# Designing an antibody Fv against a Streptomyces prevent-host-death protein

The target was the prevent-host-death protein from Streptomyces: MPISLRAAALRTALERAADEPARLLATPHGIRVYVTAPTDPAAWGRTIAALNSADGWGSTDSSGRTEVWAQIDDEVNP

The starting Fv, with VH and VL each numbered sequentially: VH: QVQLVQSGAEVKKPGSSVKVSCKASGGSFTPNILNISWVRQAPGQGLEWMGGIIIIAGYTNYAQKFQGRVTITADESTSTAYMELSSLRSEDTAVYYCARGLSINTADVWGQGTTVTVSS VL: DIQMTQSPSSVSTSVGDRVTITCRASQDVPLSVAWYQQKPGKAPKLLIYDIDNLQSGVPSRFSGSGSGTDFTLTISTLQPEDFATYYCQQYRNFRWTFGGGTKVDIK

Computed backbone of the complex, before any changes:
Amino acid sequence: MPISLRAAALRTALERAADEPARLLATPHGIRVYVTAPTDPAAWGRTIAALNSADGWGSTDSSGRTEVWAQIDDEVNP
Amino acid sequence: QVQLVQSGAEVKKPGSSVKVSCKASGGSFTPNILNISWVRQAPGQGLEWMGGIIIIAGYTNYAQKFQGRVTITADESTSTAYMELSSLRSEDTAVYYCARGLSINTADVWGQGTTVTVSS
Amino acid sequence: DIQMTQSPSSVSTSVGDRVTITCRASQDVPLSVAWYQQKPGKAPKLLIYDIDNLQSGVPSRFSGSGSGTDFTLTISTLQPEDFATYYCQQYRNFRWTFGGGTKVDIK
């Protein structure tokens, strides 16, 4: 699935902040990007800045580890 | 297993400030994502979020209603979070709860509540 | 801040009844909705998070559903211990808003 420049930039920023690969989920309203939550305060500062650039963000622990997610709403989704 | 223990009840005059503490026991603030949020409940009223802190990052958010009057801090070395509310008025009379989550979304452990009464 | 409009404000009902409580958000809230139970003099108790995930130790008669702006808590077969006040909560962007509450009373 093609992603916007904004979503690609978010993915890169989150991967660099967390030092982990991001995983992407296509939703009916856009692309959601997940990374494992960092454990370092400086990494958290960078991660929060990236999260705040998105259209919405939150966290989940459904996998037994804490992840944060951010969503970029794509205007090409119906 | 983790418990949140809050400081005792307070009676305050209008215009003063109150600082409520919230100490975690049976666990630490780190290394997990741990948020502490502050929620108040006036007599006979519903729950009202005041703000919270993502402790490892020192990152705070405040409800618009309280922006400029509330300060939330945490001390990782003592596993204690604080909420300070300034310029008190009678409508600030409420029970003040702290709540924590291992993710920033949930409030699965709550403190016992701290009654703050504001009267002249 | 996102507003949560909860209805009804109260319901009078009997043990064994199905109870449905709704919340409407002032804007879209993907994934970020929870439900709490509160009894008099007690702190709230988390029941459901992320719209439809049951918190550990919560009976399966509780369920959550919804999407976008409309969310529902259902108690399929009300038990005597379920008489309480229920609150919805949104927590998008680490900014919480509670609904006004629904008091579930014995008829």
């Amino acid at each position: 699935m093609p992603i916007s420049l904004r979503a690609a930039a978010l993915r890169t920023a989150l991967e660099r902040a967390a030092d982990e690969p991001a995983r992407l989920l296509a939703t009916p309203h856009g692309i959601r990007v997940y990374v494992t939550a960092p454990t370092d305060p400086a990494a958290w500062g960078r991660t929060i800045a990236a999260l705040n650039s998105a259209d919405g963000w939150g966290s989940t622990d459904s996998s037994g580890r804490t992840e944060v997610w951010a969503q970029i709403d794509d205007e090409v989704n119906p | 297993q983790v418990q949140l223990v809050q400081s005792g009840a307070e009676v305050k005059k209008p215009g003063s400030s109150v600082k409520v503490s919230c100490k975690a026991s049976g666990g630490s603030f780190t290394p997990n994502i741990l948020n502490i949020s502050w929620v108040r409940q006036a007599p006979g009223q519903g729950l009202e979020w005041m703000g919270g802190i993502i402790i490892i990052a020192g990152y705070t958010n405040y409800a618009q209603k309280f922006q400029g009057r509330v300060t939330i801090t945490a001390d990782e070395s003592t596993s204690t979070a604080y909420m300070e509310l300034s310029s008190l008025r009678s409508e600030d009379t409420a029970v003040y709860y702290c709540a924590r989550g291992l993710s920033i979304n949930t409030a699965d452990v709550w403190g016992q509540g701290t009654t703050v009464t504001v009267s002249s | 801040d996102i507003q949560m409009t909860q209805s009804p404000s109260s319901v009078s009902t009997s043990v064994g009844d199905r109870v449905t409580i709704t919340c409407r958000a002032s804007q879209d809230v993907p994934l970020s909705v929870a439900w709490y139970q509160q009894k008099p003099g007690k702190a709230p108790k988390l029941l459901i998070y992320d719209i439809d995930n049951l918190q550990s130790g919560v009976p399966s008669r509780f369920s959550g559903s919804g999407s976008g702006t409309d969310f529902t808590l259902t108690i399929s077969t009300l038990q005597p211990e379920d008489f309480a006040t229920y609150y919805c909560q949104q927590y998008r962007n680490f900014r919480w808003t509670f609904g006004g509450g629904t008091k579930v009373d014995i008829k």

All structures and effects on binding described here came from computed models of the complex, not from measurements.

## The target's strands and the CDR3 loops

The first mutant combined I to P at VH position 54, S to E at VH position 103 and S to Y at VL position 32. The old residues only grazed the target: VH I54 at I48 and W57, VH S103 at S59 and D61, and VL S32 at W69. The combination was predicted to weaken binding.

VH P54 met target W57 and S59, VH E103 hydrogen-bonded to target R32, T60 and S62, and VL Y32 reached target D55, G56 and D73. However, the pose shifted, separating VH I56 from target T39 and W44, and VH I104 from target W57. The new polar contacts may not have repaid that lost packing.

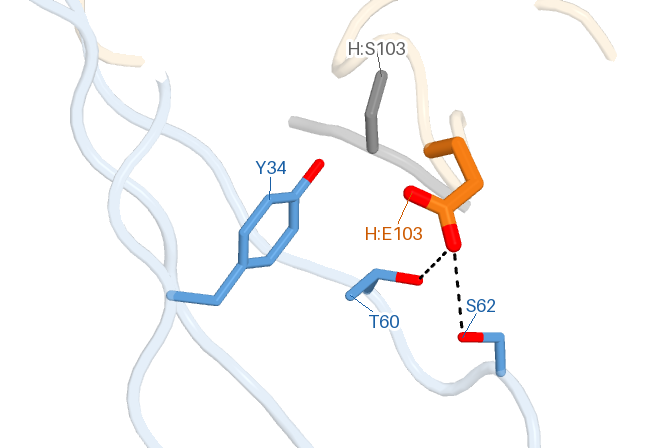
S to E at VH position 103 (old side chain gray, new orange) with target Y34, T60 and S62 (blue), the old binder laid onto the new pose. Here and below, any dashes link polar atoms that lie close in one sampled model; some don't hold up in repeat predictions, and the text doesn't count them.

Again from the starting design came S to P at VH position 103, S to E at VL position 32 and R to L at VL position 92. Both serines made only glancing contacts, while VL R92 hydrogen-bonded to the backbone of target D55. This mutant was predicted to be beneficial and became the best design so far.

In a shifted pose, VH P103 rested on target S59, VL E32 formed a salt bridge with target R32, and both VL E32 and L92 lay against target W69. VL P30 also gained target H29, while VH I104 left target G58. Pairing the arginine's charge and covering the tryptophan plausibly helped, though no replacement was tested alone.

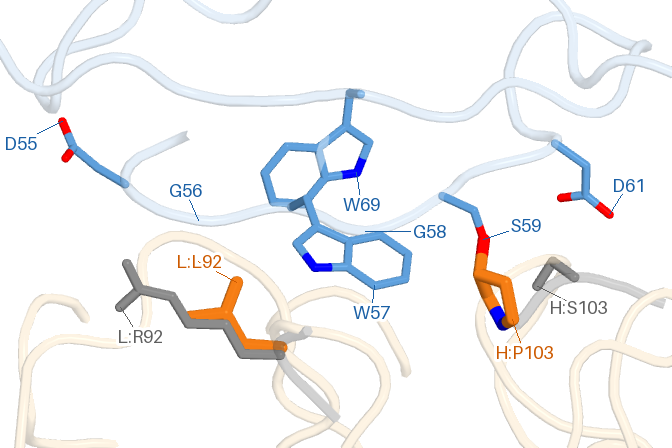
S to P at VH position 103 and R to L at VL position 92, with target D55, S59 and W69.

## CDR-H2 and the target's helix

On this new background, L to N at VH position 34 accompanied Y to V at VH position 59. VH L34 had brushed target W44 and T66, and VH Y59 had leaned on target I48. Binding was predicted to weaken sharply.

VH N34 found no steady partner, VH V59 still touched target I48, and VL P30 lost target H29. A small valine may have covered the helix less well than tyrosine, but the contacts hardly explained so large a drop.

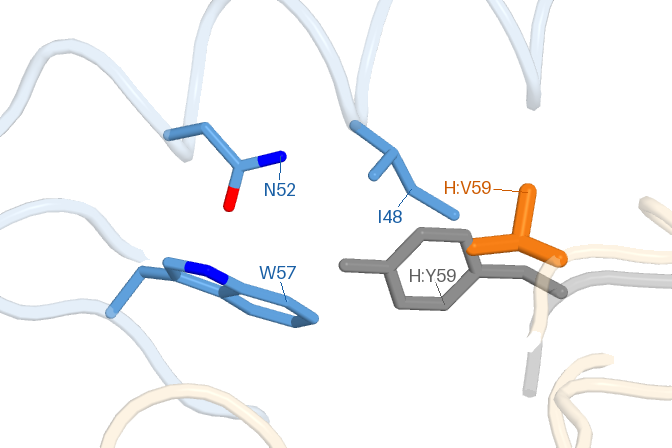
Y to V at VH position 59, with target I48, N52 and W57.

The next mutant carried I to W at VH position 56, I to T at VH position 104 and N to D at VL position 93. VH I56 had nestled among target T39, D40, P41 and W44, the VH I104 backbone had bonded to target S59, and VL N93 had held target W57 through packing and hydrogen bonds to its backbone. The set was predicted to be strongly deleterious.

No reliable pose emerged. Tryptophan may have been too bulky for the start of the helix, although either other replacement could have contributed.

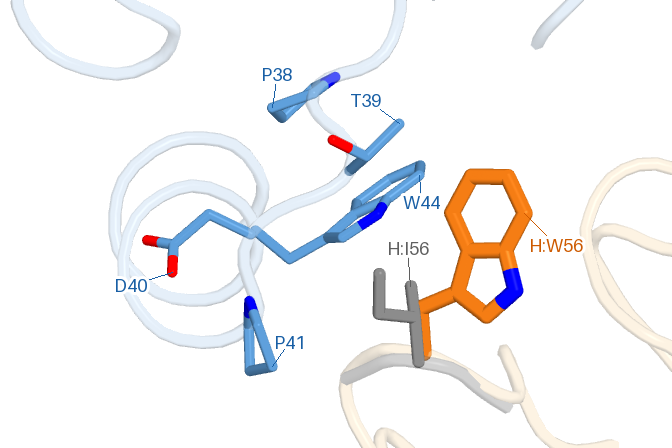
I to W at VH position 56, with target T39, D40, P41 and W44.

Y to L at VH position 59, I to L at VH position 104 and N to R at VL position 93 altered residues that contacted target I48, S59 and W57, respectively. Together they were predicted to weaken binding greatly.

VH L59 kept target I48, and VH L104 lay on target W57 and G58 without the bond to S59. VL R93 touched target W57 but no longer bonded to its backbone. The pose moved and the VL E32 salt bridge broke, suggesting that the lost hydrogen bonds had helped align the Fv on the strand.

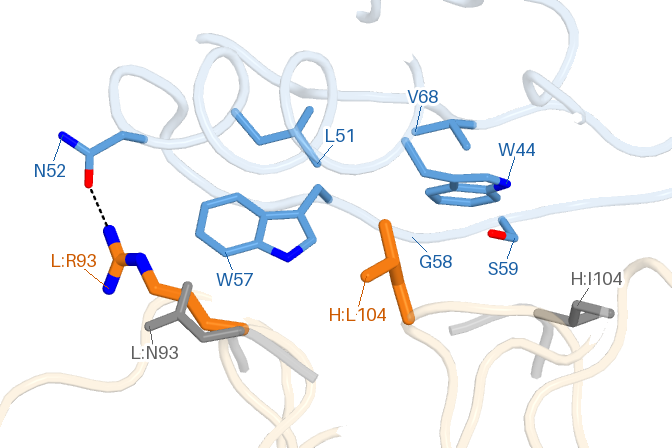
I to L at VH position 104 and N to R at VL position 93, with target W57, G58 and S59, the old binder laid onto the new pose.

Three conservative replacements followed: A to V at VH position 57, and L to I at VL positions 31 and 92. VH A57 had sat against target W44, VL L31 had skimmed target R32, and VL L92 had covered target W69. The predicted effect was deleterious.

The first two positions kept their contacts, but VL I92 left target W69 and only grazed target W57. Isoleucine branches closer to the backbone than leucine, so shape probably mattered here as well as hydrophobicity.

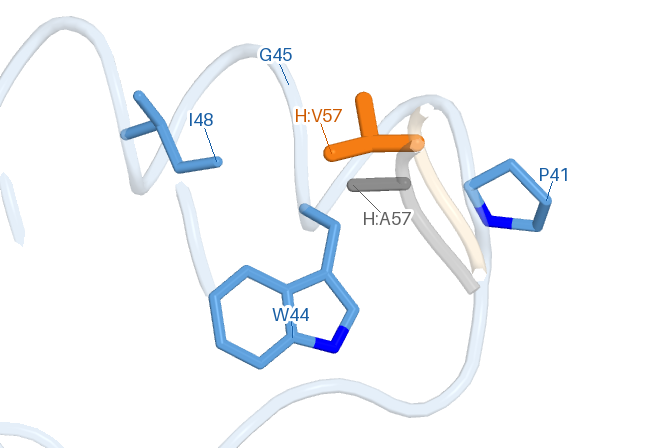
A to V at VH position 57, with target P41, W44 and I48.

Another mutant joined I to V at VH position 56, I to Y at VH position 104 and F to I at VL position 94. The original residues had engaged the target's T39–P41 stretch and W44, its S59, and its W57, respectively. This was predicted to weaken binding.

VH V56 retained only target P41 and W44, VH Y104 had no stable contact, and VH P103 lost target S59. VL I94 still lay on target W57 and added G58. Thinner contact at both helix and strand was the likely cost.

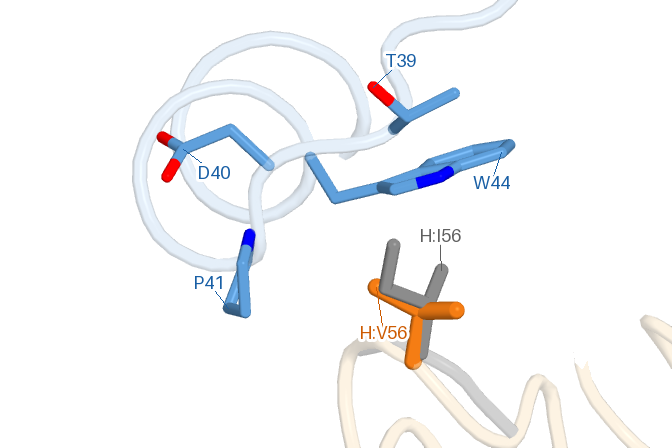
I to V at VH position 56, with target T39, D40, P41 and W44.

## The VL loops around target R32 and W69

I to Y at VH position 54 was tried with P to N at VL position 30 and E to I at VL position 32. VH I54 had touched target W44, VL P30 target H29, and VL E32 target R32 and W69. The mutant was predicted to be deleterious.

VH Y54 spanned target W44 and W57, while VL N30 traded target H29 for a hydrogen bond to D73. VL I32 kept target W69 but could not pair with the arginine, a loss that may have outweighed the added contacts.

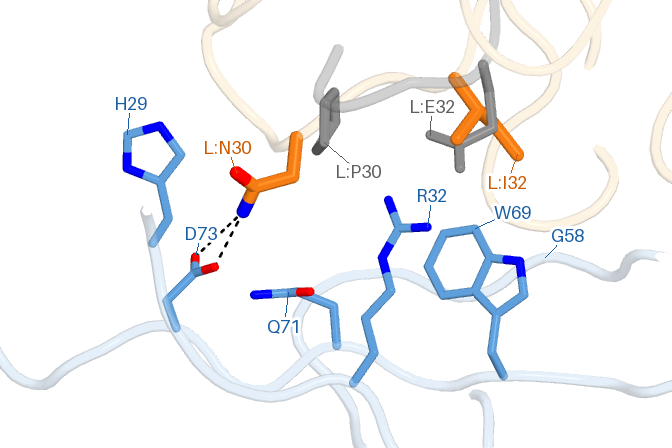
P to N at VL position 30 and E to I at VL position 32, with target H29, R32, W69 and D73.

Next came P to A at VH position 103, L to V at VL position 31 and L to P at VL position 92, where the old side chains had met target S59, R32 (faintly) and W69, respectively. Weaker binding was predicted.

VH A103 touched target T60 instead, VL V31 made no lasting contact, and VL P92 merely brushed target W57. As with isoleucine at VL position 92, losing the leucine's contact with target W69 offered a plausible reason.

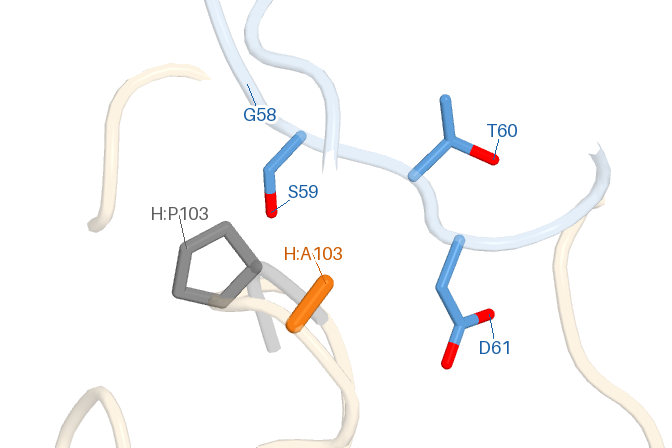
P to A at VH position 103, with target S59, T60 and D61.

## In and around the VH contact loops

I to P at VH position 55 and W to F at VL position 96 changed two residues with no consistent target contact. The pair was predicted to strengthen binding, and both were carried forward.

Neither new residue engaged the target, and the backbone bond from VH I104 to target S59 disappeared, so the contacts did not explain the gain. Proline may have steadied CDR-H2 beside VH I56, or phenylalanine may have eased packing within the Fv.

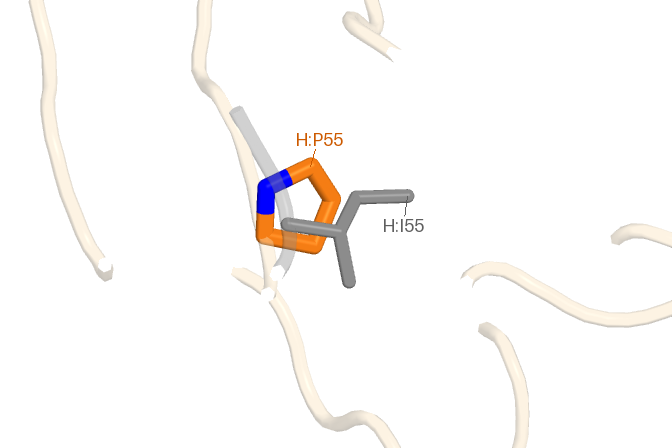
I to P at VH position 55, with no target residue near enough to draw.

The following mutant paired I to M at VH position 33 with Y to K at VH position 59. VH I33 had no steady target partner, whereas VH Y59 now lay against target I48 and W57 and hydrogen-bonded to target N52. The effect was predicted to be severely deleterious.

The complex could not be modelled with confidence. A flexible, charged lysine was probably a poor substitute for a ring that covered nonpolar surface while offering a hydroxyl, though the methionine's part remained unknown.

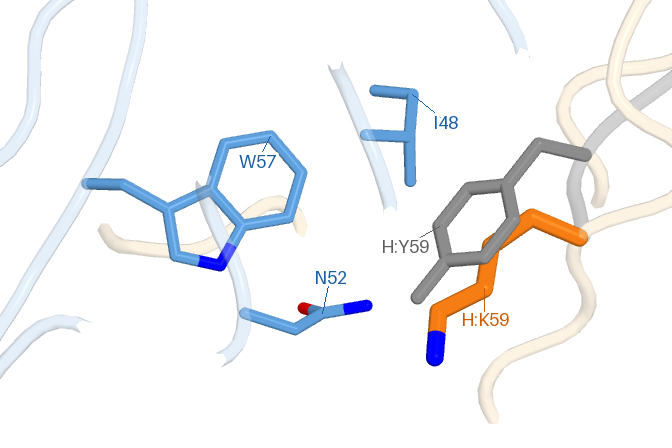
Y to K at VH position 59, with target I48, N52 and W57.

I to Y at VH position 56, Y to L at VH position 59 and L to I at VL position 92 were then combined. VH I56 had contacted target T39, P41 and W44, VH Y59 target I48, N52 and W57, and VL L92 target W69. Binding was predicted to weaken substantially.

Again there was no trustworthy pose to inspect. Each replacement echoed an earlier setback, so extra bulk at VH 56, a missing ring at VH 59 and altered branching at VL 92 were all suspects.

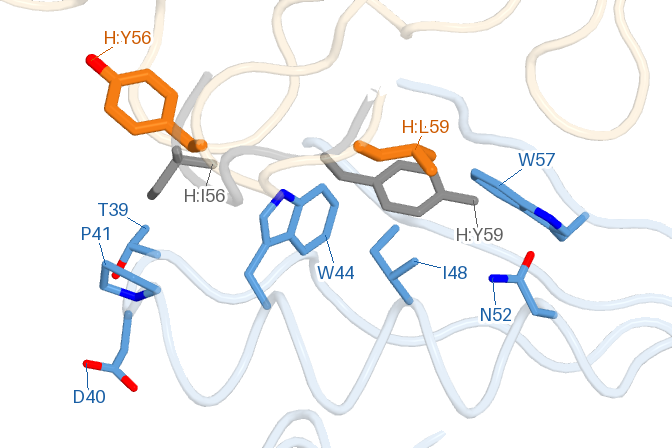
I to Y at VH position 56 and Y to L at VH position 59, with target P41, W44, I48 and N52.

I to V at VH position 33, N to S at VH position 35 and I to A at VL position 51 shortened three side chains that lacked steady target contacts. This mutant was predicted to be beneficial and took over as the best design so far.

The new residues also stayed off the target, but VH I104 regained its backbone bond to target S59, and VH N105 bonded to that serine's backbone and side chain. Smaller neighbours may have let CDR-H3 settle against the strand.

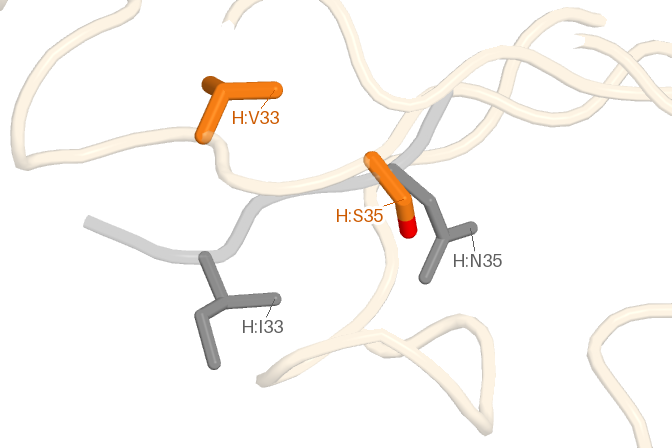
I to V at VH position 33 and N to S at VH position 35, the old binder laid onto the new pose, with no target residue near enough to draw.

## Across the helix and strands

Onto that design went I to F at VH position 56, D to S at VL position 28 and E to W at VL position 32. VH I56 had rested on target T39, P41 and W44, VL D28 had hydrogen-bonded to target H29, and VL E32 had engaged target R32 and W69. The trio was predicted to be highly deleterious.

VH F56 kept those contacts and added target D40. VL S28 lost the hydrogen bond, and VL W32 touched both old partners without a salt bridge. Removing two acidic partners plausibly hurt, although another aromatic at VH 56 may have shared the blame.

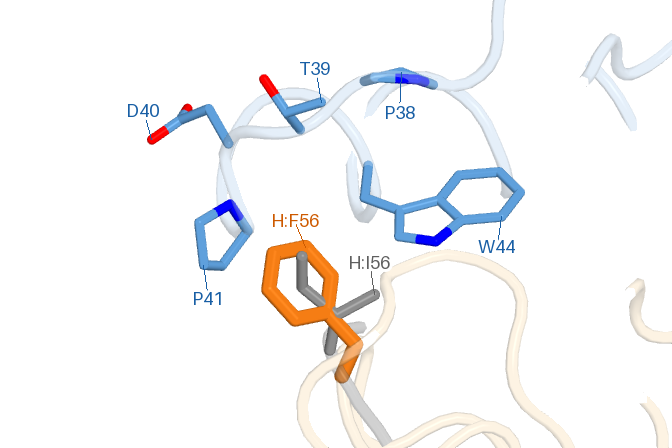
I to F at VH position 56, with target T39, D40, P41 and W44.

P to S at VH position 103 and L to R at VL position 92 restored two starting residues. The proline had spanned target S59, T60 and D61, and the leucine had covered target W69. The reversion was predicted to weaken binding.

VH S103 kept only target T60, and VH N105 lost a bond to target S59. VL R92 left target W69 for G56 and a salt bridge with D73. Because VL E32 was unchanged, the proline, the leucine or both apparently contributed in their own right.

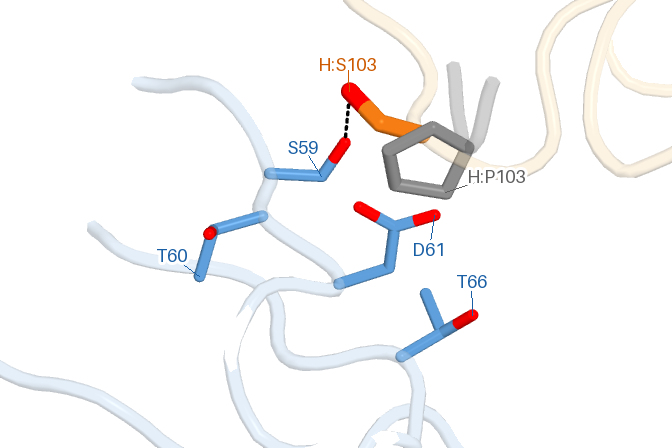
P to S at VH position 103, with target S59, T60 and D61.

I to L at VH position 54 came with L to A at VL position 92 and N to D at VL position 93. VH I54 had skimmed target I48 and W57, VL L92 had touched target W69, and VL N93 had bonded to the backbone of target W57. Much weaker binding was predicted.

VH L54 behaved like isoleucine, and VL D93 kept the hydrogen bonds while adding target G56. VL A92 lost target W69, however, and VL P30 lost target H29. Reduced packing and the cost of placing a charge against the strand may both have counted.

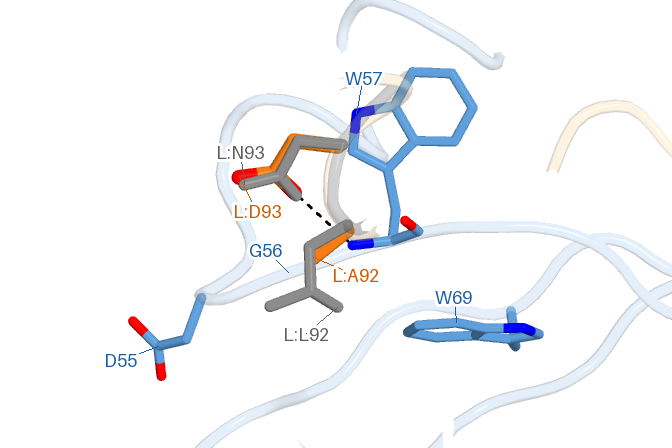
N to D at VL position 93 and L to A at VL position 92, with target G56, W57 and W69.

## The whole interface

The best design overall was the thirteenth mutant: VH: QVQLVQSGAEVKKPGSSVKVSCKASGGSFTPNVLSISWVRQAPGQGLEWMGGIIPIAGYTNYAQKFQGRVTITADESTSTAYMELSSLRSEDTAVYYCARGLPINTADVWGQGTTVTVSS VL: DIQMTQSPSSVSTSVGDRVTITCRASQDVPLEVAWYQQKPGKAPKLLIYDADNLQSGVPSRFSGSGSGTDFTLTISTLQPEDFATYYCQQYLNFRFTFGGGTKVDIK

It carried V33, S35, P55 and P103 in VH, and E32, A51, L92 and F96 in VL. Together these replacements were predicted to strengthen binding greatly over the start, with a confidently modelled interface.

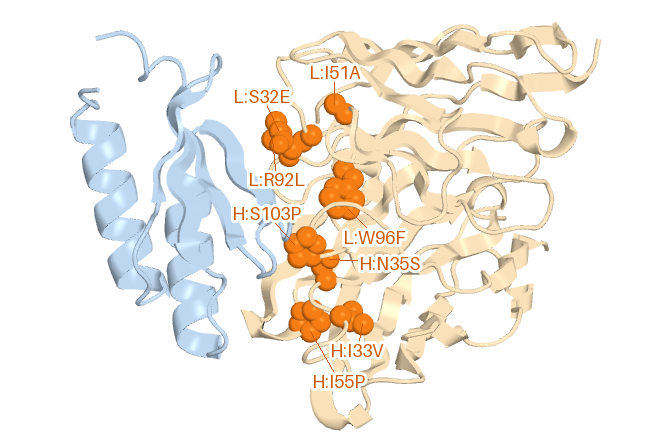
The final complex, with the target pale blue, the binder pale orange and side chains differing from the start as orange spheres.

At the target's helix, the predictions favored isoleucine at VH 56 against target T39, P41 and W44, a small alanine at VH 57, and tyrosine at VH 59 for target I48 and N52. Along the strand, they favored VH P103, I104 and N105 around target S59, with neutral, hydrogen-bonding VL N93 and aromatic VL F94 on target W57. Target R32 and W69 were best served by an acidic side chain at VL 32 and leucine at VL 92, and target H29 by VL D28 and P30. Some smaller residues away from the contact surface were also favored.

Since replacements always came in groups, the cautions remained inferences. The predictions argued against aromatics or a shorter side chain at VH 56, removing the tyrosine at VH 59, putting a charge at VL 93, and giving up either the VL E32 salt bridge or the packing of VL L92, even for new contacts elsewhere.